Scientist: The target is a DUF4369 domain-containing protein from Bacteroidota.

Target sequence: MGALNILRMFCVTGTIAALAACGRSTYIIDGTVDTYGFEGKTLTIVEFTPHSSVIHDSCLVSHGKFGMKGKTDDIRLVFLCRDDQPIMPLYLESGRVRVIIQTSGIQCSGTRQNDLLSSFLMQKKPLDNMYDDVWRRRMEMLRSGSVDRDIMSRLQDSLQSIVSECENLIYSFITSNYNEKASVGVFAMLTVNPGTRISTLMKRILDEAPEDFLENPAIKDYIQRAGYVRIR

Starting binder sequence: MNEEFIEKQLKFALRRIAKKYGMKVSELAKLIDKFSEEELLSFSQINMALKMMGVDPKKYLEILKKVKKEFEKE

Computed backbone of the complex, before any changes:
């Protein structure tokens, strides 16, 4: 009984090990920190799905540095989290990614999907800053109780203009990169709204998409529930 | 199940927004009634993780109202 079970385990283990070696690759995440609030904190790599969250890795920030290393069998969109708060998306993929955490923001580079995602996020950042500045001005006016209708209307027009520029950036990035995992990630994170119908932006992107994009699980379930129908 | 995580993320988001805008979180909480539901759904400000989890808008707004009431007392 035990000898036969051990032999079966050995044969199965050997087969699995061979398949795992062929289908698994090493990821390395190297980080530096040049800002407050990170020393001694736990950083985690977390994958969020509608059904669960999965912690793939963790480390401690020590002396302004951190590092993580492991195996992955796929390219996965994950989040760098400080303790339990997500702070930035990144891809868990084969290769070495460099993460630089500064007061001005977080950047990563060194692998294909992370280079694409980071470049997109860097292009979006000025638009995000402009959006935040307009919101700050709205909040100051509302807090003061001195609401000038003409100024508030111009602030609303500015928000709509910035949103339009963000949508153009999202559209351009996704339609130029349909064959990349990063385009699916940007779609899922920035165009999908909880419980909402398909937006004009989403429809434009989906109408032009190749079948591989539409068949991605992160896309497929949403568009089927939303009732998306491609028009030829 | 995910309610505690959503609540925590909303609290972090509101405190970060208040700090960024130079106001007390209680002041921001009082202003929430002046925003549309679409504007309130964006208050987590680039909480891409919540979008990946597929959070129900009604549950999100419900929790936001709970957090609003807690923060108004500060």
């Amino acid at each position: 009984m035990g000898a036969l079970n051990i032999l079966r385990m050995f044969c199965v283990t050997g087969t699995i090990a061979a398949l795992a070696a062929c289908g698994r690759s090493t990821y390395i995440i190297d980080g530096t920190v040049d800002t407050y609030g990170f020393e001694g904190k736990t950083l985690t790599i977390v994958e969020f799905t509608p059904h669960s969250s999965v912690i793939h890795d963790s480390c401690l920030v020590s002396h302004g540095k951190f590092g993580m290393k492991g195996k992955t069998d796929d390219i996965r969109l994950v989040f760098l989290c400080r303790d339990d708060q997500p702070i930035m998306p990144l891809y868990l993929e084969s290769g070495r990614v460099r993460v630089i955490i500064q007061t001005s923001g977080i950047q990563c580079s060194g692998t294909r999907q992370n280079d694409l995602l980071s470049s997109f996020l860097m292009q979006k950042k000025p638009l995000d800053n402009m959006y935040d500045d307009v919101w700050r001005r709205r909040m100051e006016m509302l807090r003061s109780g001195s609401v000038d209708r003409d100024i508030m209307s111009r602030l609303q027009d500015s928000l709509q203009s910035i949103v339009s520029e963000c949508e153009n950036l999202i559209y351009s990035f996704i339609t130029s990169n349909y064959n990349e995992k990063a385009s699916v990630g940007v779609f899922a994170m920035l165009t999908v709204n909880p419980g909402t119908r398909i937006s004009t932006l989403m429809k434009r992107i989906l109408d032009e998409a190749p079948e591989d994009f539409l068949e991605n699980p992160a896309i497929k379930d949403y568009i089927q529930r939303a009732g998306y129908v491609r028009i030829r | 199940m995910n309610e505690e995580f959503i609540e925590k993320q909303l609290k972090f988001a509101l405190r970060r927004i208040a700090k960024k805008y130079g106001m007390k979180v209680s002041e921001l909480a009082k202003l929430i009634d002046k925003f549309s539901e679409e504007e309130l759904l964006s208050f987590s400000q680039i909480n891409m993780a919540l979008k990946m989890m597929g959070v129900d808008p009604k549950k999100y707004l419900e929790i936001l109202k709970k957090v609003k009431k807690e923060f108004e007392k500060e």

Colleague: All the structures and outcomes here are model predictions, untested by experiment.

Scientist: What does L31D do? The binder's L31, in helix 2, rests against the target's M139, L142 and R143.

Colleague: Predicted affinity falls. Aspartate only grazes R143, and the binder's F35 loses contact with L142. A short, charged side chain probably covers this greasy patch poorly, even with an arginine nearby.

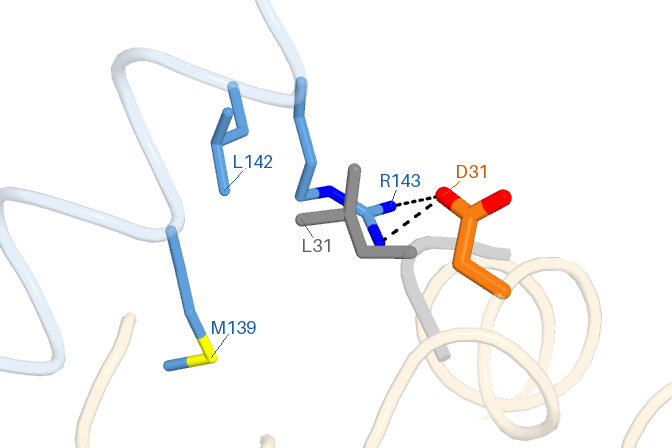
L31D beside the target's M139, L142 and R143, with the old side chain gray, the new one orange and target residues blue. These views use one predicted model apiece and draw its polar contacts as dashes; the discussion ignores those that don't recur across predictions.

Scientist: And E39R, in helix 3? That glutamate forms a salt bridge with the target's R138.

Colleague: It is predicted to be harmful. Arginine lies against the target's Y131 and W135, and the binder repositions. Trading an attractive charge pair for two positive charges likely outweighs the new contacts.

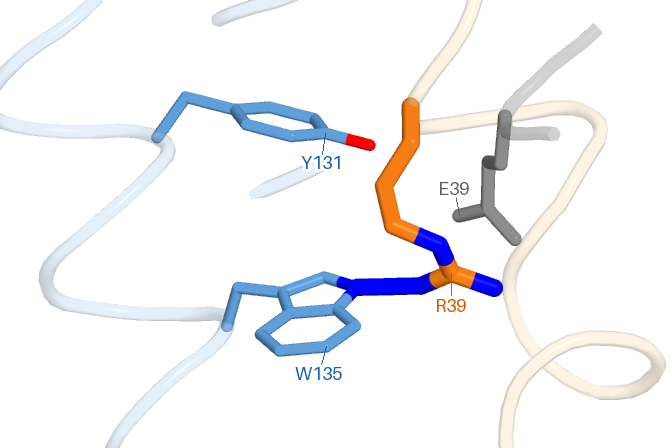
E39R with the target's Y131 and W135, the old binder laid onto the new pose.

Scientist: K8E also reverses a charge, in helix 1, where the lysine pairs with the target's D84.

Colleague: Predicted affinity is about unchanged, and the starting design stays. Glutamate finds no lasting partner, so the original salt bridge seems to contribute little.

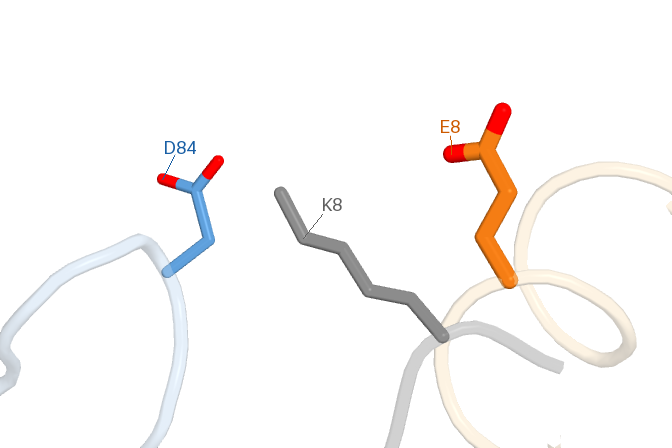
K8E near the target's D84.

Scientist: What about L61M, in helix 5? The leucine has no consistent contact with the target.

Colleague: Predicted affinity rises, making this the best design so far. Methionine also stays clear of the target. Elsewhere, the binder's K34 gains a hydrogen bond to the backbone of target L142, and its M53 reaches T49 and S52, while other contacts fade. The contacts give no clear explanation, though the binder's own packing may change.

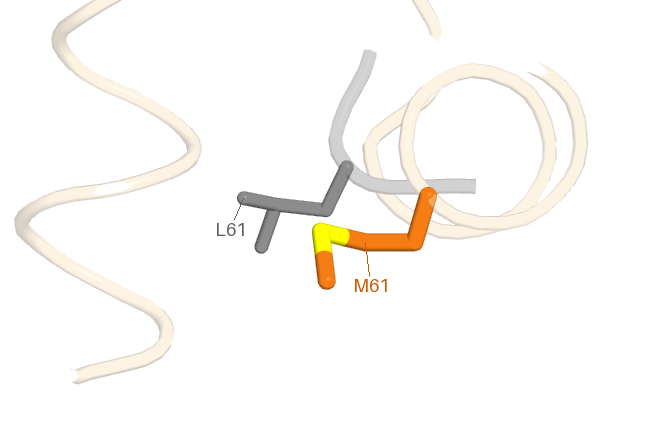
L61M, with no target residue close enough to draw.

Scientist: With M61 in place, how does K34E fare? That helix 2 lysine lies against the target's L142 and bonds to its backbone.

Colleague: It brings a predicted loss. Glutamate still touches L142, but it cannot donate a hydrogen bond to a backbone carbonyl, which may account for part of the cost.

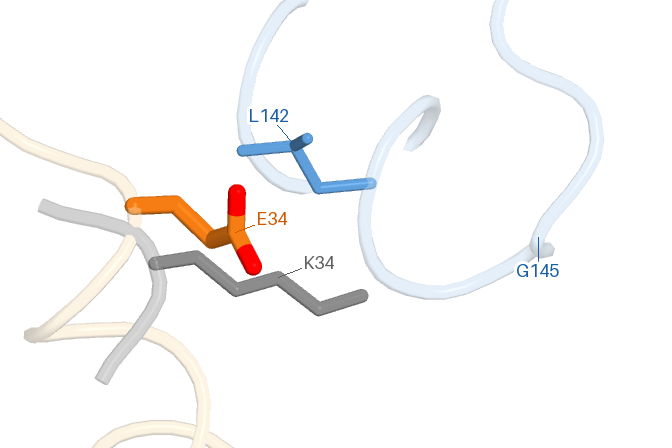
K34E near the target's L142 and G145.

Scientist: Take L31V/K51R. The leucine touches the target's L142 and R143, while K51, in helix 4, leans on target M189 and hydrogen-bonds to its backbone.

Colleague: Predicted affinity drops sharply. Valine contacts M139 and L142, arginine bonds to the backbones of M189 and L190, and the binder shifts. The shorter valine or bulkier arginine may disturb the fit, but their effects cannot be separated here.

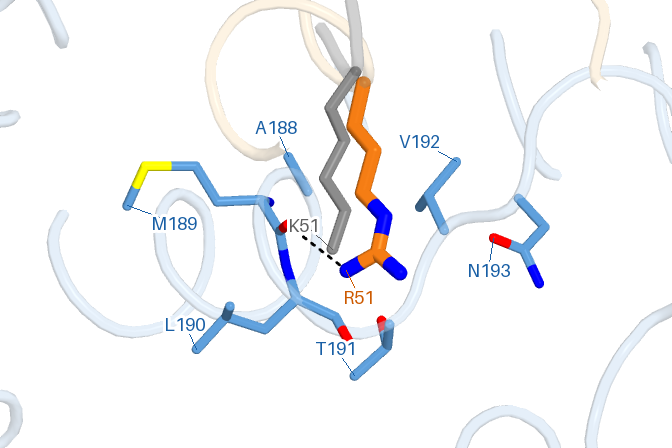
K51R beside the target's A188 to N193.

Scientist: What happens with M52G? This helix 4 methionine sits among the target's F48, F79, A188 and M189.

Colleague: The predicted loss is large. Glycine merely brushes P50 and A188, and the binder moves. Removing the side chain probably leaves a hydrophobic hollow unfilled, and glycine may also loosen the helix.

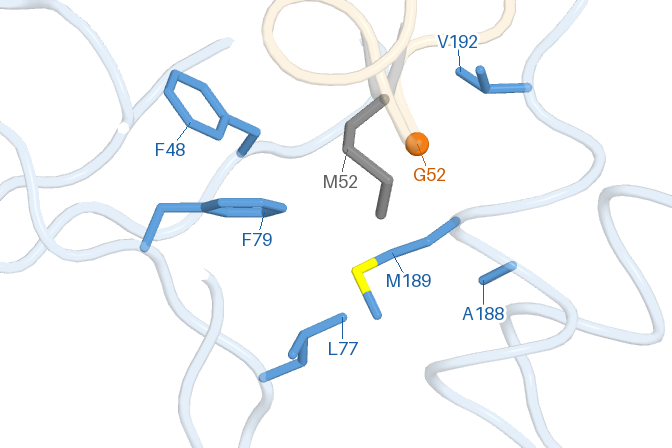
M52G amid the target's F48, L77, F79, A188, M189 and V192.

Scientist: And F12M, in helix 1, where the ring lies against the target's Q85?

Colleague: Predicted affinity decreases, although methionine touches both D83 and Q85. A flexible chain may be a poorer substitute for a flat, rigid ring.

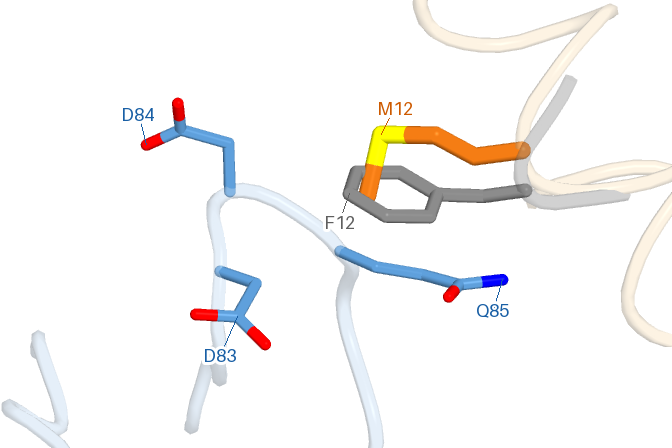
F12M near the target's D83, D84 and Q85.

Scientist: Consider Q9M/E27D. In helix 1, Q9 hydrogen-bonds to the backbone of target D84, and in helix 2, E27 pairs with target R143.

Colleague: Together they are predicted to be very harmful. Methionine settles against P86, aspartate loses steady contact, and the binder changes position. Aspartate may be too short to reach R143, but two polar links vanish at once, so either could matter.

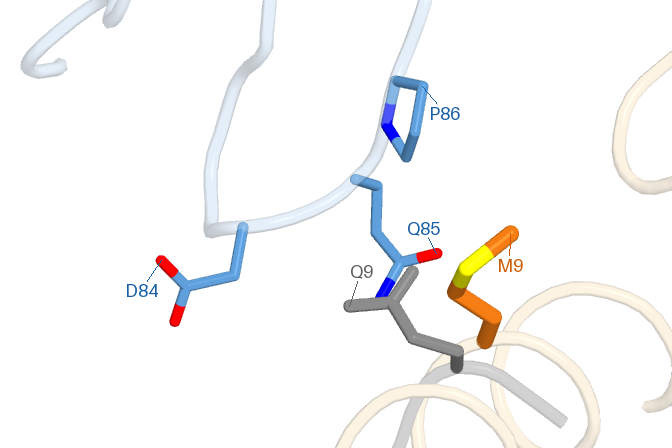
Q9M near the target's D84, Q85 and P86.

Scientist: How about K8R/F43T? The lysine bridges to the target's D84, and F43, in helix 3, only skims target W135.

Colleague: Predicted affinity falls. Arginine keeps the salt bridge, threonine has no lasting target contact, and the binder sits differently. Since position 8 tolerates a charge reversal, I suspect that F43 supports the binder's fold, though no variant isolates it.

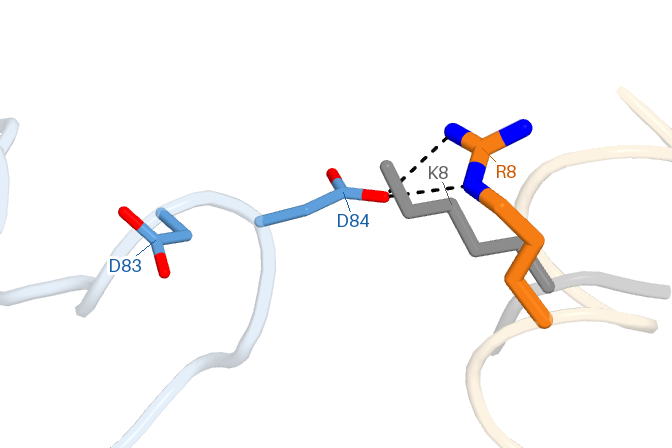
K8R beside the target's D83 and D84.

Scientist: What does K51L do alone? The lysine meets both the side chain and backbone of target M189.

Colleague: It causes a large predicted loss. Leucine still touches M189, but the hydrogen bond disappears and the binder shifts. That bond may help anchor helix 4, although the arginine variant keeps it and also fares badly, so bonding alone guarantees nothing.

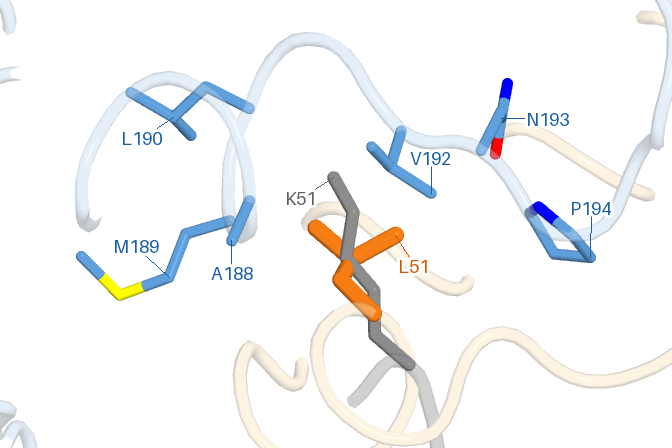
K51L near the target's A188, M189, L190 and V192 to P194.

Scientist: And Q9L/K34M? These binder residues hydrogen-bond to the target backbone at D84 and L142, respectively.

Colleague: The pair is predicted to be harmful. Leucine meets P86 and methionine stays against L142, but both bonds go and the binder moves. Nonpolar contact apparently fails to compensate at one or both sites.

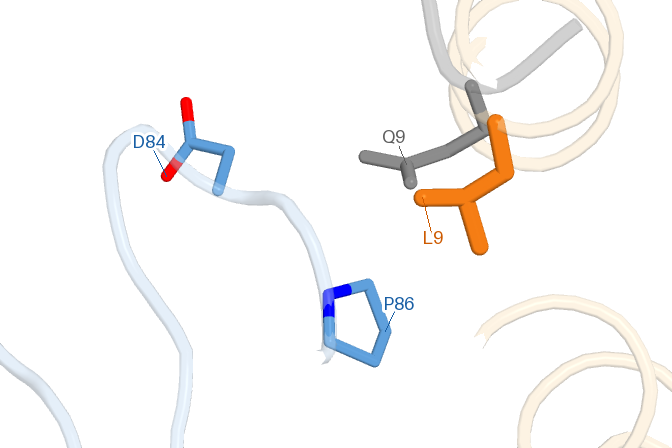
Q9L near the target's D84 and P86.

Scientist: What about K20Q/M52W? In helix 1, K20 forms a salt bridge with target D132 and a backbone hydrogen bond with R136. M52 nestles among the target's F48, F79, A188 and M189.

Colleague: Predicted affinity decreases. Glutamine loses steady contact, while tryptophan also reaches L77 and A218 and bonds to the backbone of F48. The binder shifts, so the ring may be too bulky, or the missing salt bridge may outweigh its extra contacts.

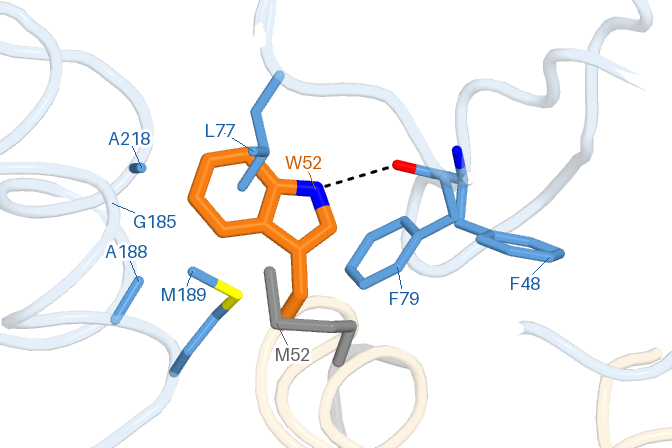
M52W among the target's F48, L77, F79, A188, M189 and A218.

Scientist: F12Y adds a hydroxyl to the ring resting on the target's Q85. What follows?

Colleague: A predicted loss. Tyrosine still touches Q85, but its hydroxyl finds no hydrogen bond with the target. That may carry a cost, though the contacts explain little.

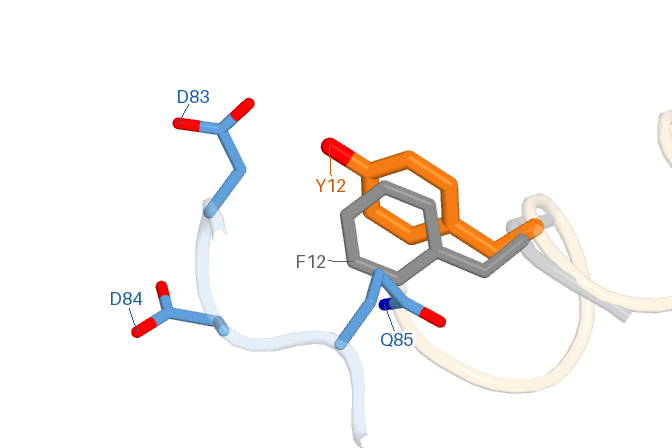
F12Y beside the target's D83, D84 and Q85.

Scientist: And F12H, placing a smaller, polar ring by the same Q85?

Colleague: Predicted affinity falls, even though histidine hydrogen-bonds to Q85. With methionine and tyrosine also faring worse, phenylalanine's particular shape and nonpolar face seem to matter more than an added bond.

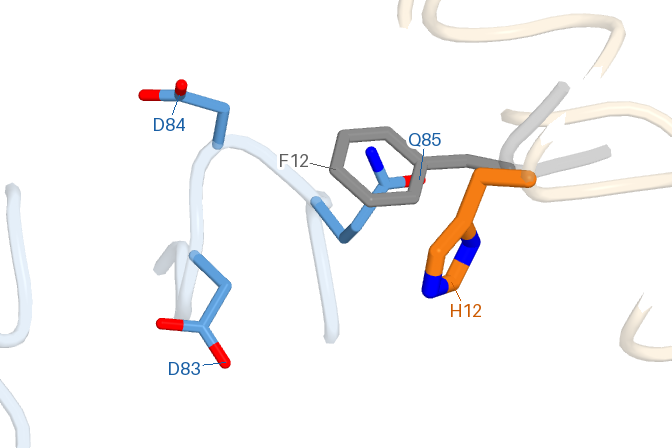
F12H near the target's D83, D84 and Q85.

Scientist: How does Y21F/M48W fare? In helix 1, Y21 hydrogen-bonds to target D132 and touches W135, R136 and M139. In helix 4, M48 contacts the target's F79 and M189.

Colleague: Predicted affinity increases, and this becomes the best design so far. Phenylalanine gives up D132 but keeps the other three partners, while tryptophan adds P86 and P89. Its broad ring plausibly covers that hydrophobic surface better, but neither replacement can be credited separately.

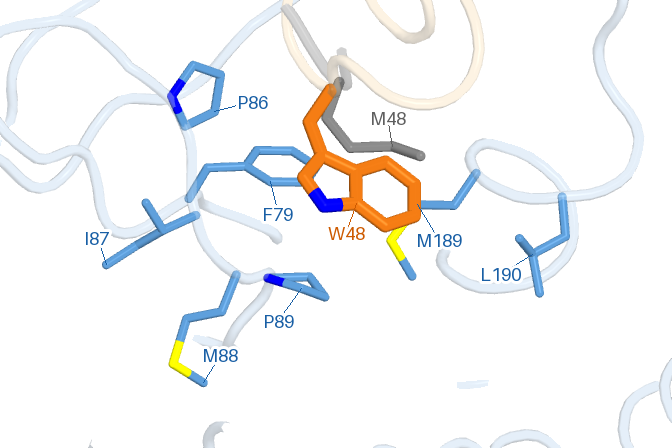
M48W beside the target's F79, P86 to P89, M189 and L190.

Scientist: On that background, what does F12R/A49V do? F12 rests on the target's Q85, and A49, in helix 4, touches target F48.

Colleague: Predicted affinity falls steeply. Arginine bonds to the backbones of target D83 and D84. Valine extends to F79 and P86, while the binder's W48 loses P86. Giving up F12 probably hurts again, and valine may crowd the tryptophan.

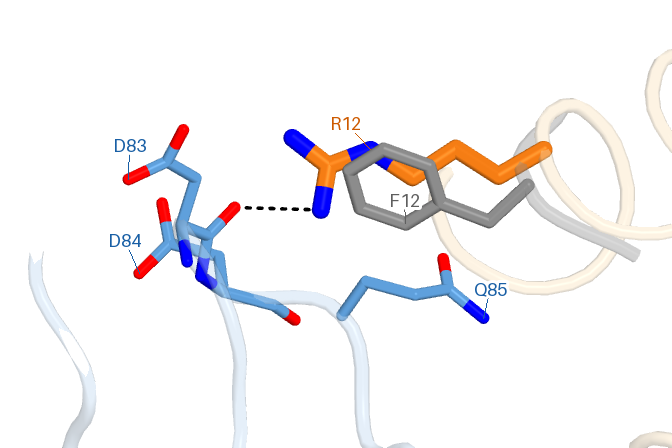
F12R near the target's D83, D84 and Q85.

Scientist: And K34E/A49V? Here the lysine simply lies against target L142, and the alanine against F48.

Colleague: The result is a predicted loss. Glutamate retains L142, and valine again reaches F79 and P86 as the binder shifts and W48 loses P86. Crowding remains plausible, but K34E is unfavorable alone on the earlier background, so valine's share is uncertain.

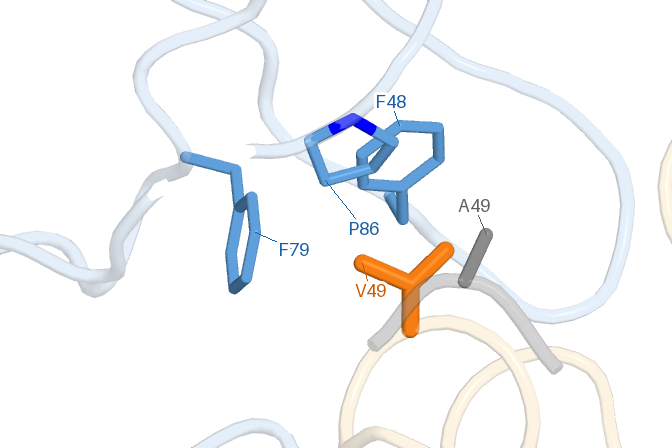
A49V beside the target's F48, F79 and P86.

Scientist: Which design is best overall?

Colleague: The one carrying Y21F/M48W/L61M. Its predicted affinity is far above the starting design's, and its interface is modelled with confidence.

Final binder sequence: MNEEFIEKQLKFALRRIAKKFGMKVSELAKLIDKFSEEELLSFSQINWALKMMGVDPKKYMEILKKVKKEFEKE

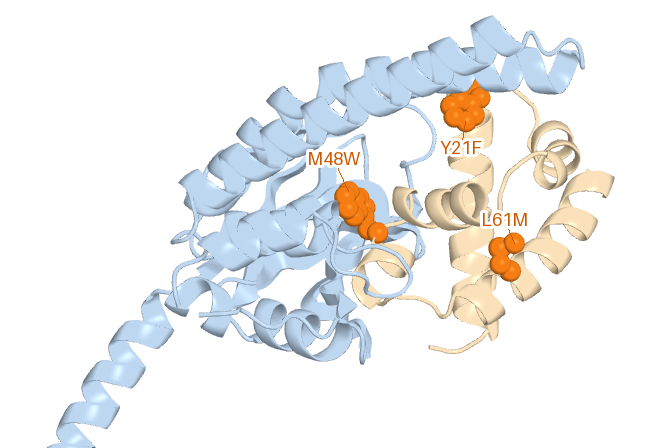
The final complex, with the target pale blue, the binder pale orange and side chains that differ from the start as orange spheres.

Scientist: So what does this target want from a binder?

Colleague: The predictions favor covering two hydrophobic patches. Around the target's F48, F79, P86, P89 and M189, the preferred binder has a broad ring at 48, a small alanine at 49, and methionines at 52 and 53. Along the target's helix from W135 to R143, it places nonpolar F21, L31 and F35. The support for F21 and W48 is joint, and F35 and M53 are never varied.

Around these patches, the predictions favor keeping the binder's E39 opposite R138, lysines at 34 and 51, and phenylalanine at 12 against Q85. Its Q9, K20 and E27 also look worth keeping, though they change only in pairs of replacements. Position 8 appears tolerant, and methionine is favored at 61, away from the interface.

They argue against a negative charge at binder position 31 or 34, a positive one at 39, stripping the side chain from 52, or making 51 nonpolar. Extra contacts alone are a poor guide, since several variants gain them while predicted affinity falls.